The binder covered a broad surface of the EndoU nuclease domain from Pseudoleptotrichia goodfellowii: a strand near the N-terminus, neighbouring loops and helices, and strands near the C-terminus. All structures and binding outcomes here came from computation, not experiment.

Target sequence: MKGDKVKVTGGHSTQNGIVVEEKLQEFPGGSYEAKIKIPNPNNPNEYLSKSNNGGKSTMFPDHWTENRIKVEIDSILKNPNNKVGDNVWVGRSSTGVVIRVIYREGKVITAYPIDPKQIVK

Starting design, a 90-residue minibinder: QKVHIPPNQIIVGGLIIMRVRYEDTGRTFYLVSYRGRPMWARLDSRGRVVVNYRGHRLSPRLRRRIRRLAAEAIELADEAAEILRELARQ

Predicted structure:
């Protein structure tokens, strides 16, 4: 693919219209690691290449809606045992997806699935 | 049981946002999704949010709501990018 290189923040749900180029690894609960491509807003038949993290992203299960993601994050933040750092929470969804949440000053900054083996701080 | 944390998480909740920055120019755009409908957003030269609704059939009221949510989400996504860069240095 000929394309511009982009740095991406977010990109953890196919609900945004990103394309999974190659699924690399599945995790318990249906999250996964994948190489992704970003639709080009100026040429909808073209894709941009993600430059950061080797072009990879961790993905929530494709069937999770925005509301489902929000509900699961809210549940993680209710349990103080999930706090693992100053702005960092890690917990399991109701279906076993492990989610890292960056939370600062009463706001969720970002949240994404992680490999359960990375729970070690 | 009441949630102590704001239930409307713009980055994750009702609107999901992805921040995309071109390596060569530094230009930034955003992919947003509202209720499973992916759209594009950017800031114009005056810092105002411009949304490309991608031809989705949306009422004028819903388009205004999405633009307002996108503006809030963009601020959080820009802040998140800065925070994540800080955390990567640790």

At the start, the binder's first strand formed backbone hydrogen bonds with target Lys7 and Thr9. Its Met18 and Phe29 leaned on target Ile38, and its helix lay against target Ile109 and Thr110. A script chose the changes, and each variant was compared with its parent, the best design up to that point.

The variant with asparagine in place of Gln9 and lysine in place of Pro38 showed reduced predicted binding. The shorter Asn9 no longer reached target Val108, while Lys38 stayed against target Gly17. The binder shifted and lost backbone hydrogen bonds to target Asn16, which may explain the decline.

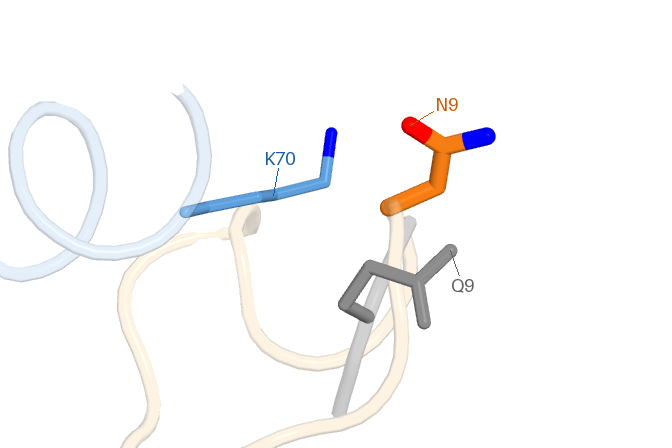
Asparagine in place of Gln9 with target Lys70, the old binder overlaid on the new pose; old side chains are gray, new ones orange and target residues blue. In every panel, a dashed line is a polar contact in that particular model; only those that persist from model to model count as bonds in the text.

Asparagine in place of Val3 and leucine in place of Pro38 left predicted affinity about the same. Val3 had only grazed the target, so there was little to lose. Leu38 added contact with target Asn16, though Leu31 lost its hydrogen bond to that residue. The parent was retained.

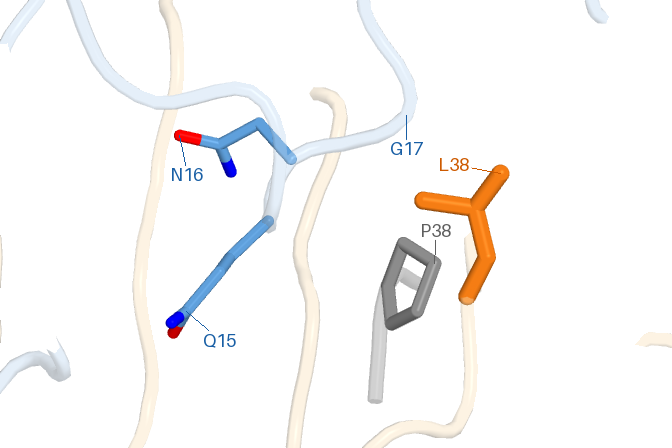
Leucine in place of Pro38, with target Gln15, Asn16 and Gly17.

Glutamate in place of Gly13 and phenylalanine in place of Tyr22, introduced together, shifted modelled binding favorably. Position 13 made no lasting contact either way. Phe22 kept target Val6 and Leu48 and also reached Pro41, a nonpolar group that plausibly suited a ring without a hydroxyl. The binder's helix gained contacts too. Both changes were carried forward.

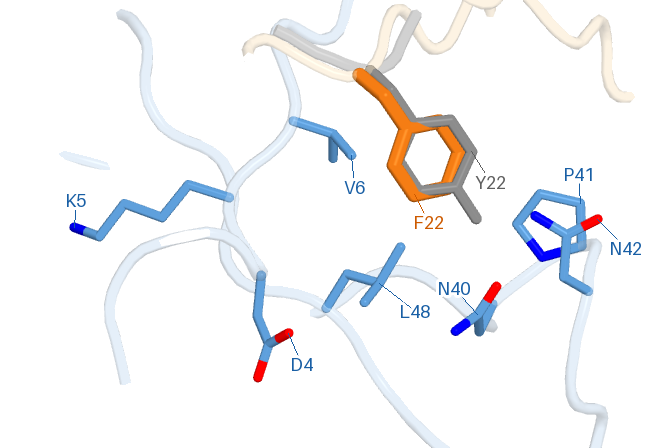
Phenylalanine in place of Tyr22, with target Val6, Pro41 and Leu48.

With arginine in place of Ile16 and asparagine in place of Asp24, the variant was predicted to bind far worse than the parent. Ile16 had only brushed target Asn16, whereas Arg16 formed a hydrogen bond to target Gln15 and a salt bridge with target Glu66. Asn24 came faintly into contact with target Asp4. These gains did not explain the drop.

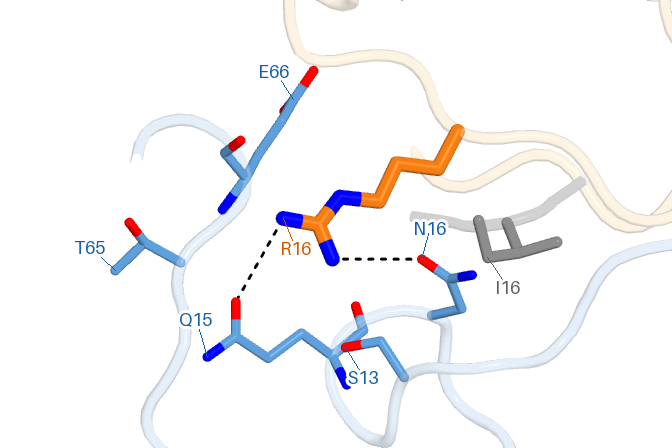
Arginine in place of Ile16, with target Gln15, Asn16 and Glu66, the old binder overlaid on the new pose.

With tyrosine in place of Gln1, phenylalanine in place of Asn8 and leucine in place of Ala81, the modelled interaction was severely undermined. The binder moved, position 1 left target Pro80, and position 81 left target Thr9. Phe8 merely skimmed target Gly10. The larger side chains apparently found nowhere to settle.

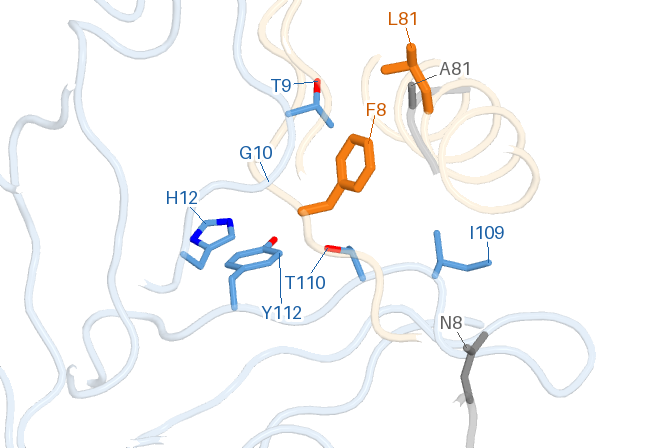
Phenylalanine in place of Asn8 and leucine in place of Ala81, with target Thr9, Gly10 and Thr110, the old binder overlaid on the new pose.

After glutamine in place of Glu23 and lysine in place of Leu76, computed binding moved sharply downward. Gln23 made a backbone hydrogen bond to target Lys5 but lacked the glutamate's contacts with target Lys7 and Ser51. Lys76 withdrew from target Lys107, where Leu76 had rested. Both changes made the binder more positive near target lysines, a possible cause.

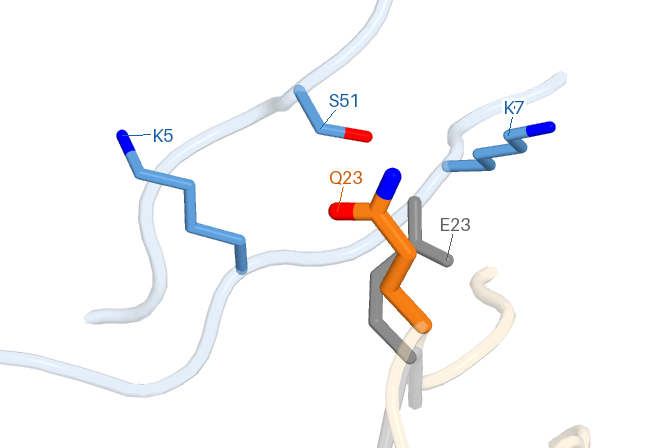
Glutamine in place of Glu23, with target Lys5, Lys7 and Ser51.

The variant with tyrosine in place of both Gln1 and Ile5, and asparagine in place of Phe29, showed weaker predicted binding. In a shifted pose, Tyr5 went from the isoleucine's marginal contact to lying against target Lys70, Ile73 and Val108 and hydrogen-bonding to Asp74. However, Tyr1 lost target Pro80, and both Asn29 and Phe22 lost target Pro41. Giving up that aromatic cover may have outweighed the gain.

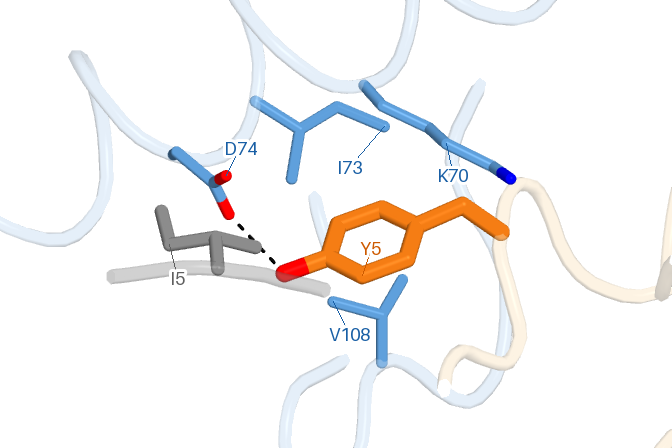
Tyrosine in place of Ile5, with target Lys70, Ile73, Asp74 and Val108, the old binder overlaid on the new pose.

Valine in place of Ile5, proline in place of Ile11 and glycine in place of Val20 boosted predicted affinity. Val5 had no persistent contact, Pro11 met target Lys70, and Gly20 gave up the valine's contacts with target Val6 and Ile38. The binder resettled, bringing Ile16 against target Ser13 and Glu23 against target Lys5 and Ser51. The smaller residues may have allowed a better overall fit, and this variant became the parent.

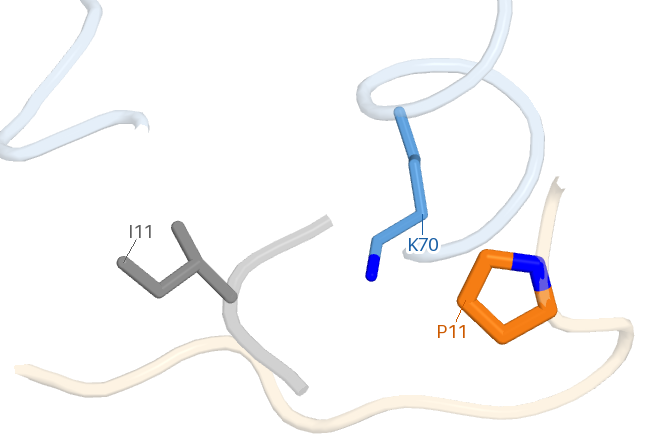
Proline in place of Ile11, with target Lys70, the old binder overlaid on the new pose.

Valine in place of Ile10, tyrosine in place of Arg21 and glutamate in place of Leu31 shifted modelled binding very unfavorably. Val10 lost only a faint contact, and Tyr21 kept the backbone bond to target Lys7. Glu31 gained a backbone hydrogen bond to target Asn16 but lost target Ile38. A charge beside that hydrophobic residue was probably costly.

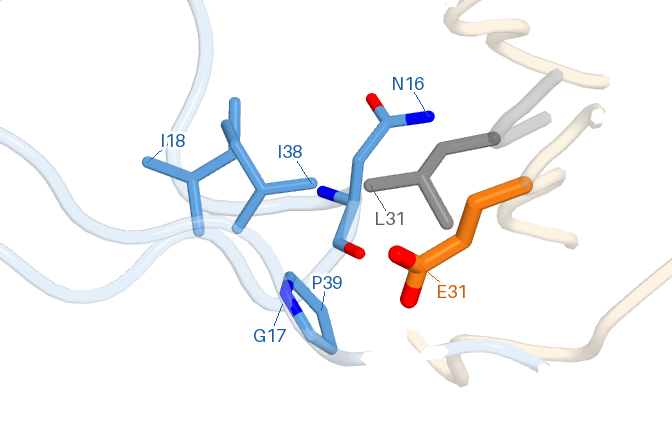
Glutamate in place of Leu31, with target Asn16, Ile38 and Pro39.

With lysine in place of Gly14 and tyrosine in place of Asp24, the variant was expected to bind worse than the parent. Lys14 found no stable partner. Tyr24 removed a like-charge approach to target Asp4 and lay against target Val6 and Leu48. Yet the binder shifted, separating Phe29 from target Ile38 and breaking the hydrogen bond from Ser33 to target Gln15, perhaps the greater loss.

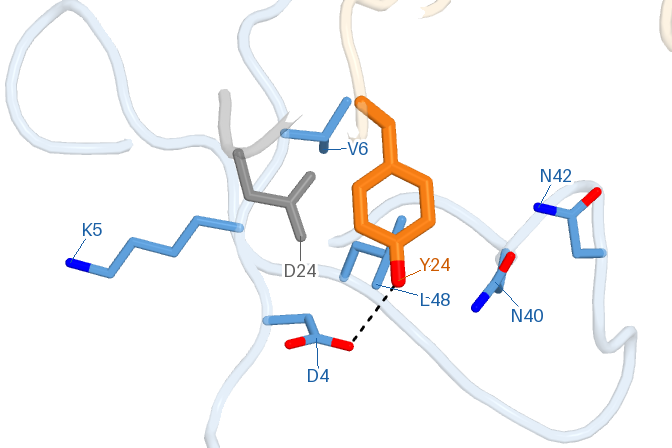
Tyrosine in place of Asp24, with target Asp4, Val6 and Leu48, the old binder overlaid on the new pose.

With aspartate in place of Gly20 and serine in place of Leu76, the predicted interaction was badly undermined. The binder could not be placed reliably, so no new contacts could be read. Position 20 had faced hydrophobic target Val6 and Ile38 when it was valine, so a carboxylate may have fitted poorly. Leu76 had only lightly touched target Lys107, Val108 and Ile109.

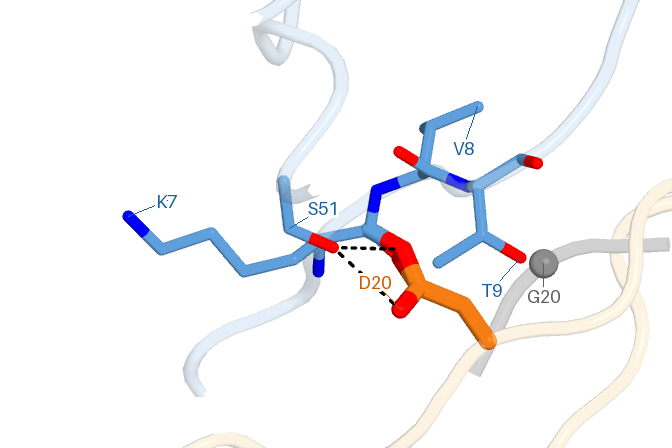
Aspartate in place of Gly20, with target Lys7, Val8, Thr9 and Ser51.

After tyrosine in place of Arg19 and asparagine in place of Asp24, computed binding fell steeply. Tyr19 kept the backbone bond to target Thr9 and added contact with it, while Asn24 removed the like charge near target Asp4. Ile16 lost target Asn16 and Leu84 lost target Thr110, but nothing at the changed positions accounted for so large a fall.

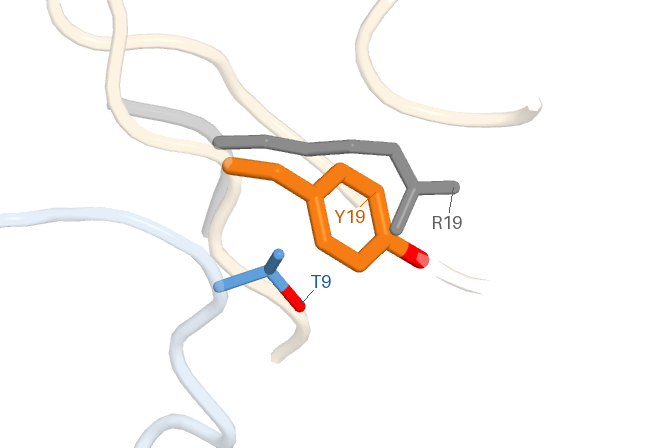
Tyrosine in place of Arg19, with target Thr9.

The variant with phenylalanine in place of Pro11, threonine in place of Glu13 and asparagine in place of Met18 showed greatly reduced predicted binding. Phe11 lost target Lys70, and position 13 still had no steady partner. Asn18 hydrogen-bonded to target Gly11 and Asn16 but abandoned target Val8 and Ile38. Those polar bonds were probably a poor trade for the methionine's hydrophobic reach.

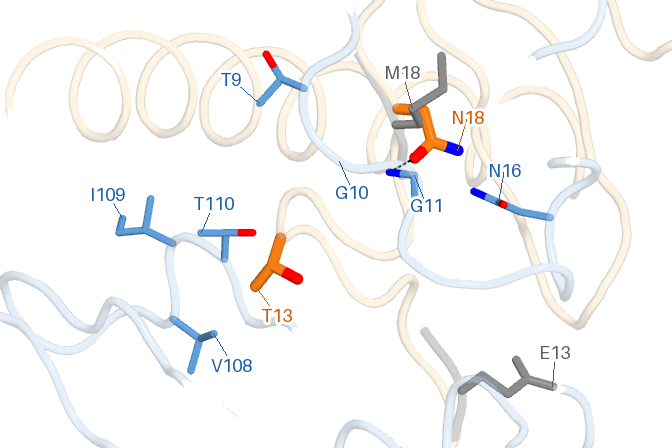
Asparagine in place of Met18 and threonine in place of Glu13, with target Gly11, Asn16 and nearby residues.

Tryptophan in place of Glu23 and valine in place of Glu79 compromised predicted affinity. Val79 made firmer contact with target Ile109. Trp23 kept the backbone bond to target Lys5 but, like the earlier glutamine, lacked the hydrogen bond to target Ser51, suggesting that this lysine-flanked site preferred the carboxylate.

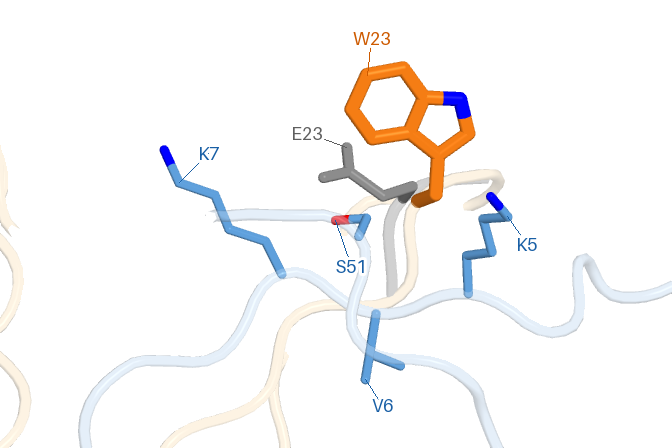
Tryptophan in place of Glu23, with target Lys5, Lys7 and Ser51.

Tyrosine in place of Arg19 and methionine in place of Leu31 shifted modelled binding strongly for the worse. Tyr19 again held target Thr9. Met31 kept target Pro39 but lost Asn16 and Ile38, and binder Ile16 came away from target Ser13, Asn16 and Glu66. Both replacements of Leu31 thus lost target Ile38, hinting that leucine's shape mattered, although both came with other changes.

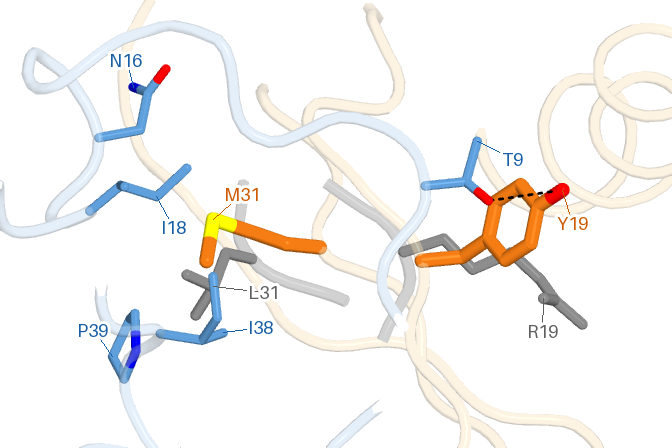
Methionine in place of Leu31 and tyrosine in place of Arg19, with target Thr9, Asn16, Ile38 and Pro39.

With phenylalanine in place of Trp40 and glutamate in place of Leu84, the variant was predicted to bind better than the parent. Phe40 gave up the tryptophan's hydrogen bond to the backbone of target Pro39 and its reach to Pro44, but lay along target Pro39, Asn40 and Pro41. Position 84 moved from target Thr110 to Thr9, and Leu76 settled against target Lys107. The smaller ring may have fitted the loop better, though neither change was tested alone. Both were kept.

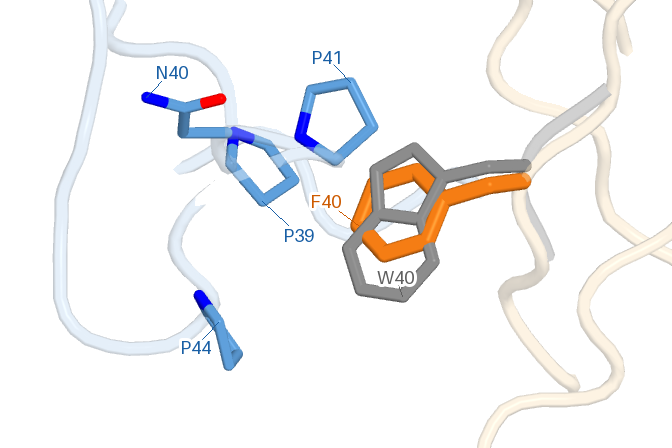
Phenylalanine in place of Trp40, with target Pro39, Asn40, Pro41 and Pro44.

That variant was the best overall, with a confidently modelled interface and far better predicted binding than the start. It carried Val5, Pro11, Glu13, Gly20, Phe22, Phe40 and Glu84.

Final design: QKVHVPPNQIPVEGLIIMRGRFEDTGRTFYLVSYRGRPMFARLDSRGRVVVNYRGHRLSPRLRRRIRRLAAEAIELADEAAEIERELARQ

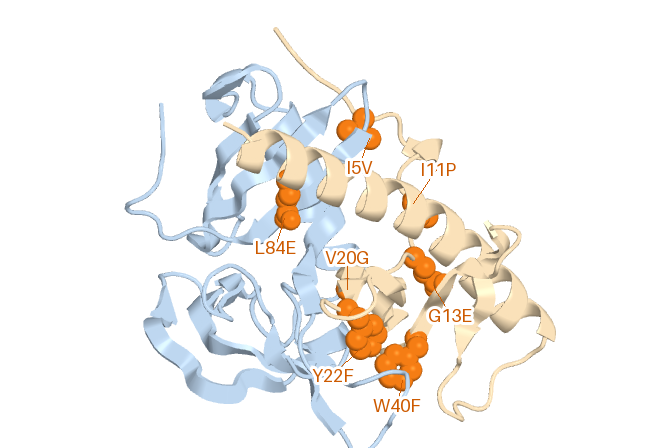
The whole final complex, with the target pale blue, the binder pale orange and side chains that differ from the start as orange spheres.

The predictions favored a binder strand paired through the backbone at positions 19, 21 and 23 with target Thr9, Lys7 and Lys5. Beside it, they favored hydrophobic cover for target Val6, Val8, Ile38, Pro41 and Leu48: methionine at 18, leucine at 31 and phenylalanine at 22, 29 and 40. The preferred designs also kept glutamate at 23 for target Ser51, isoleucine at 16 and serine at 33 near target Gln15 and Asn16, and a helix with Leu76, Ala80, Ala81 and Ile83 against target Lys107, Thr110, Thr9 and Ile109.

Because changes always came in groups, the warnings were inferences. The predictions argued against polar or charged side chains at 18, 20, 29, 31 and 76, against tyrosine at 19, and against replacing Glu23 or Asp24. New hydrogen bonds, a salt bridge or an added ring did not in themselves improve predicted binding, least of all when existing hydrophobic contacts were lost.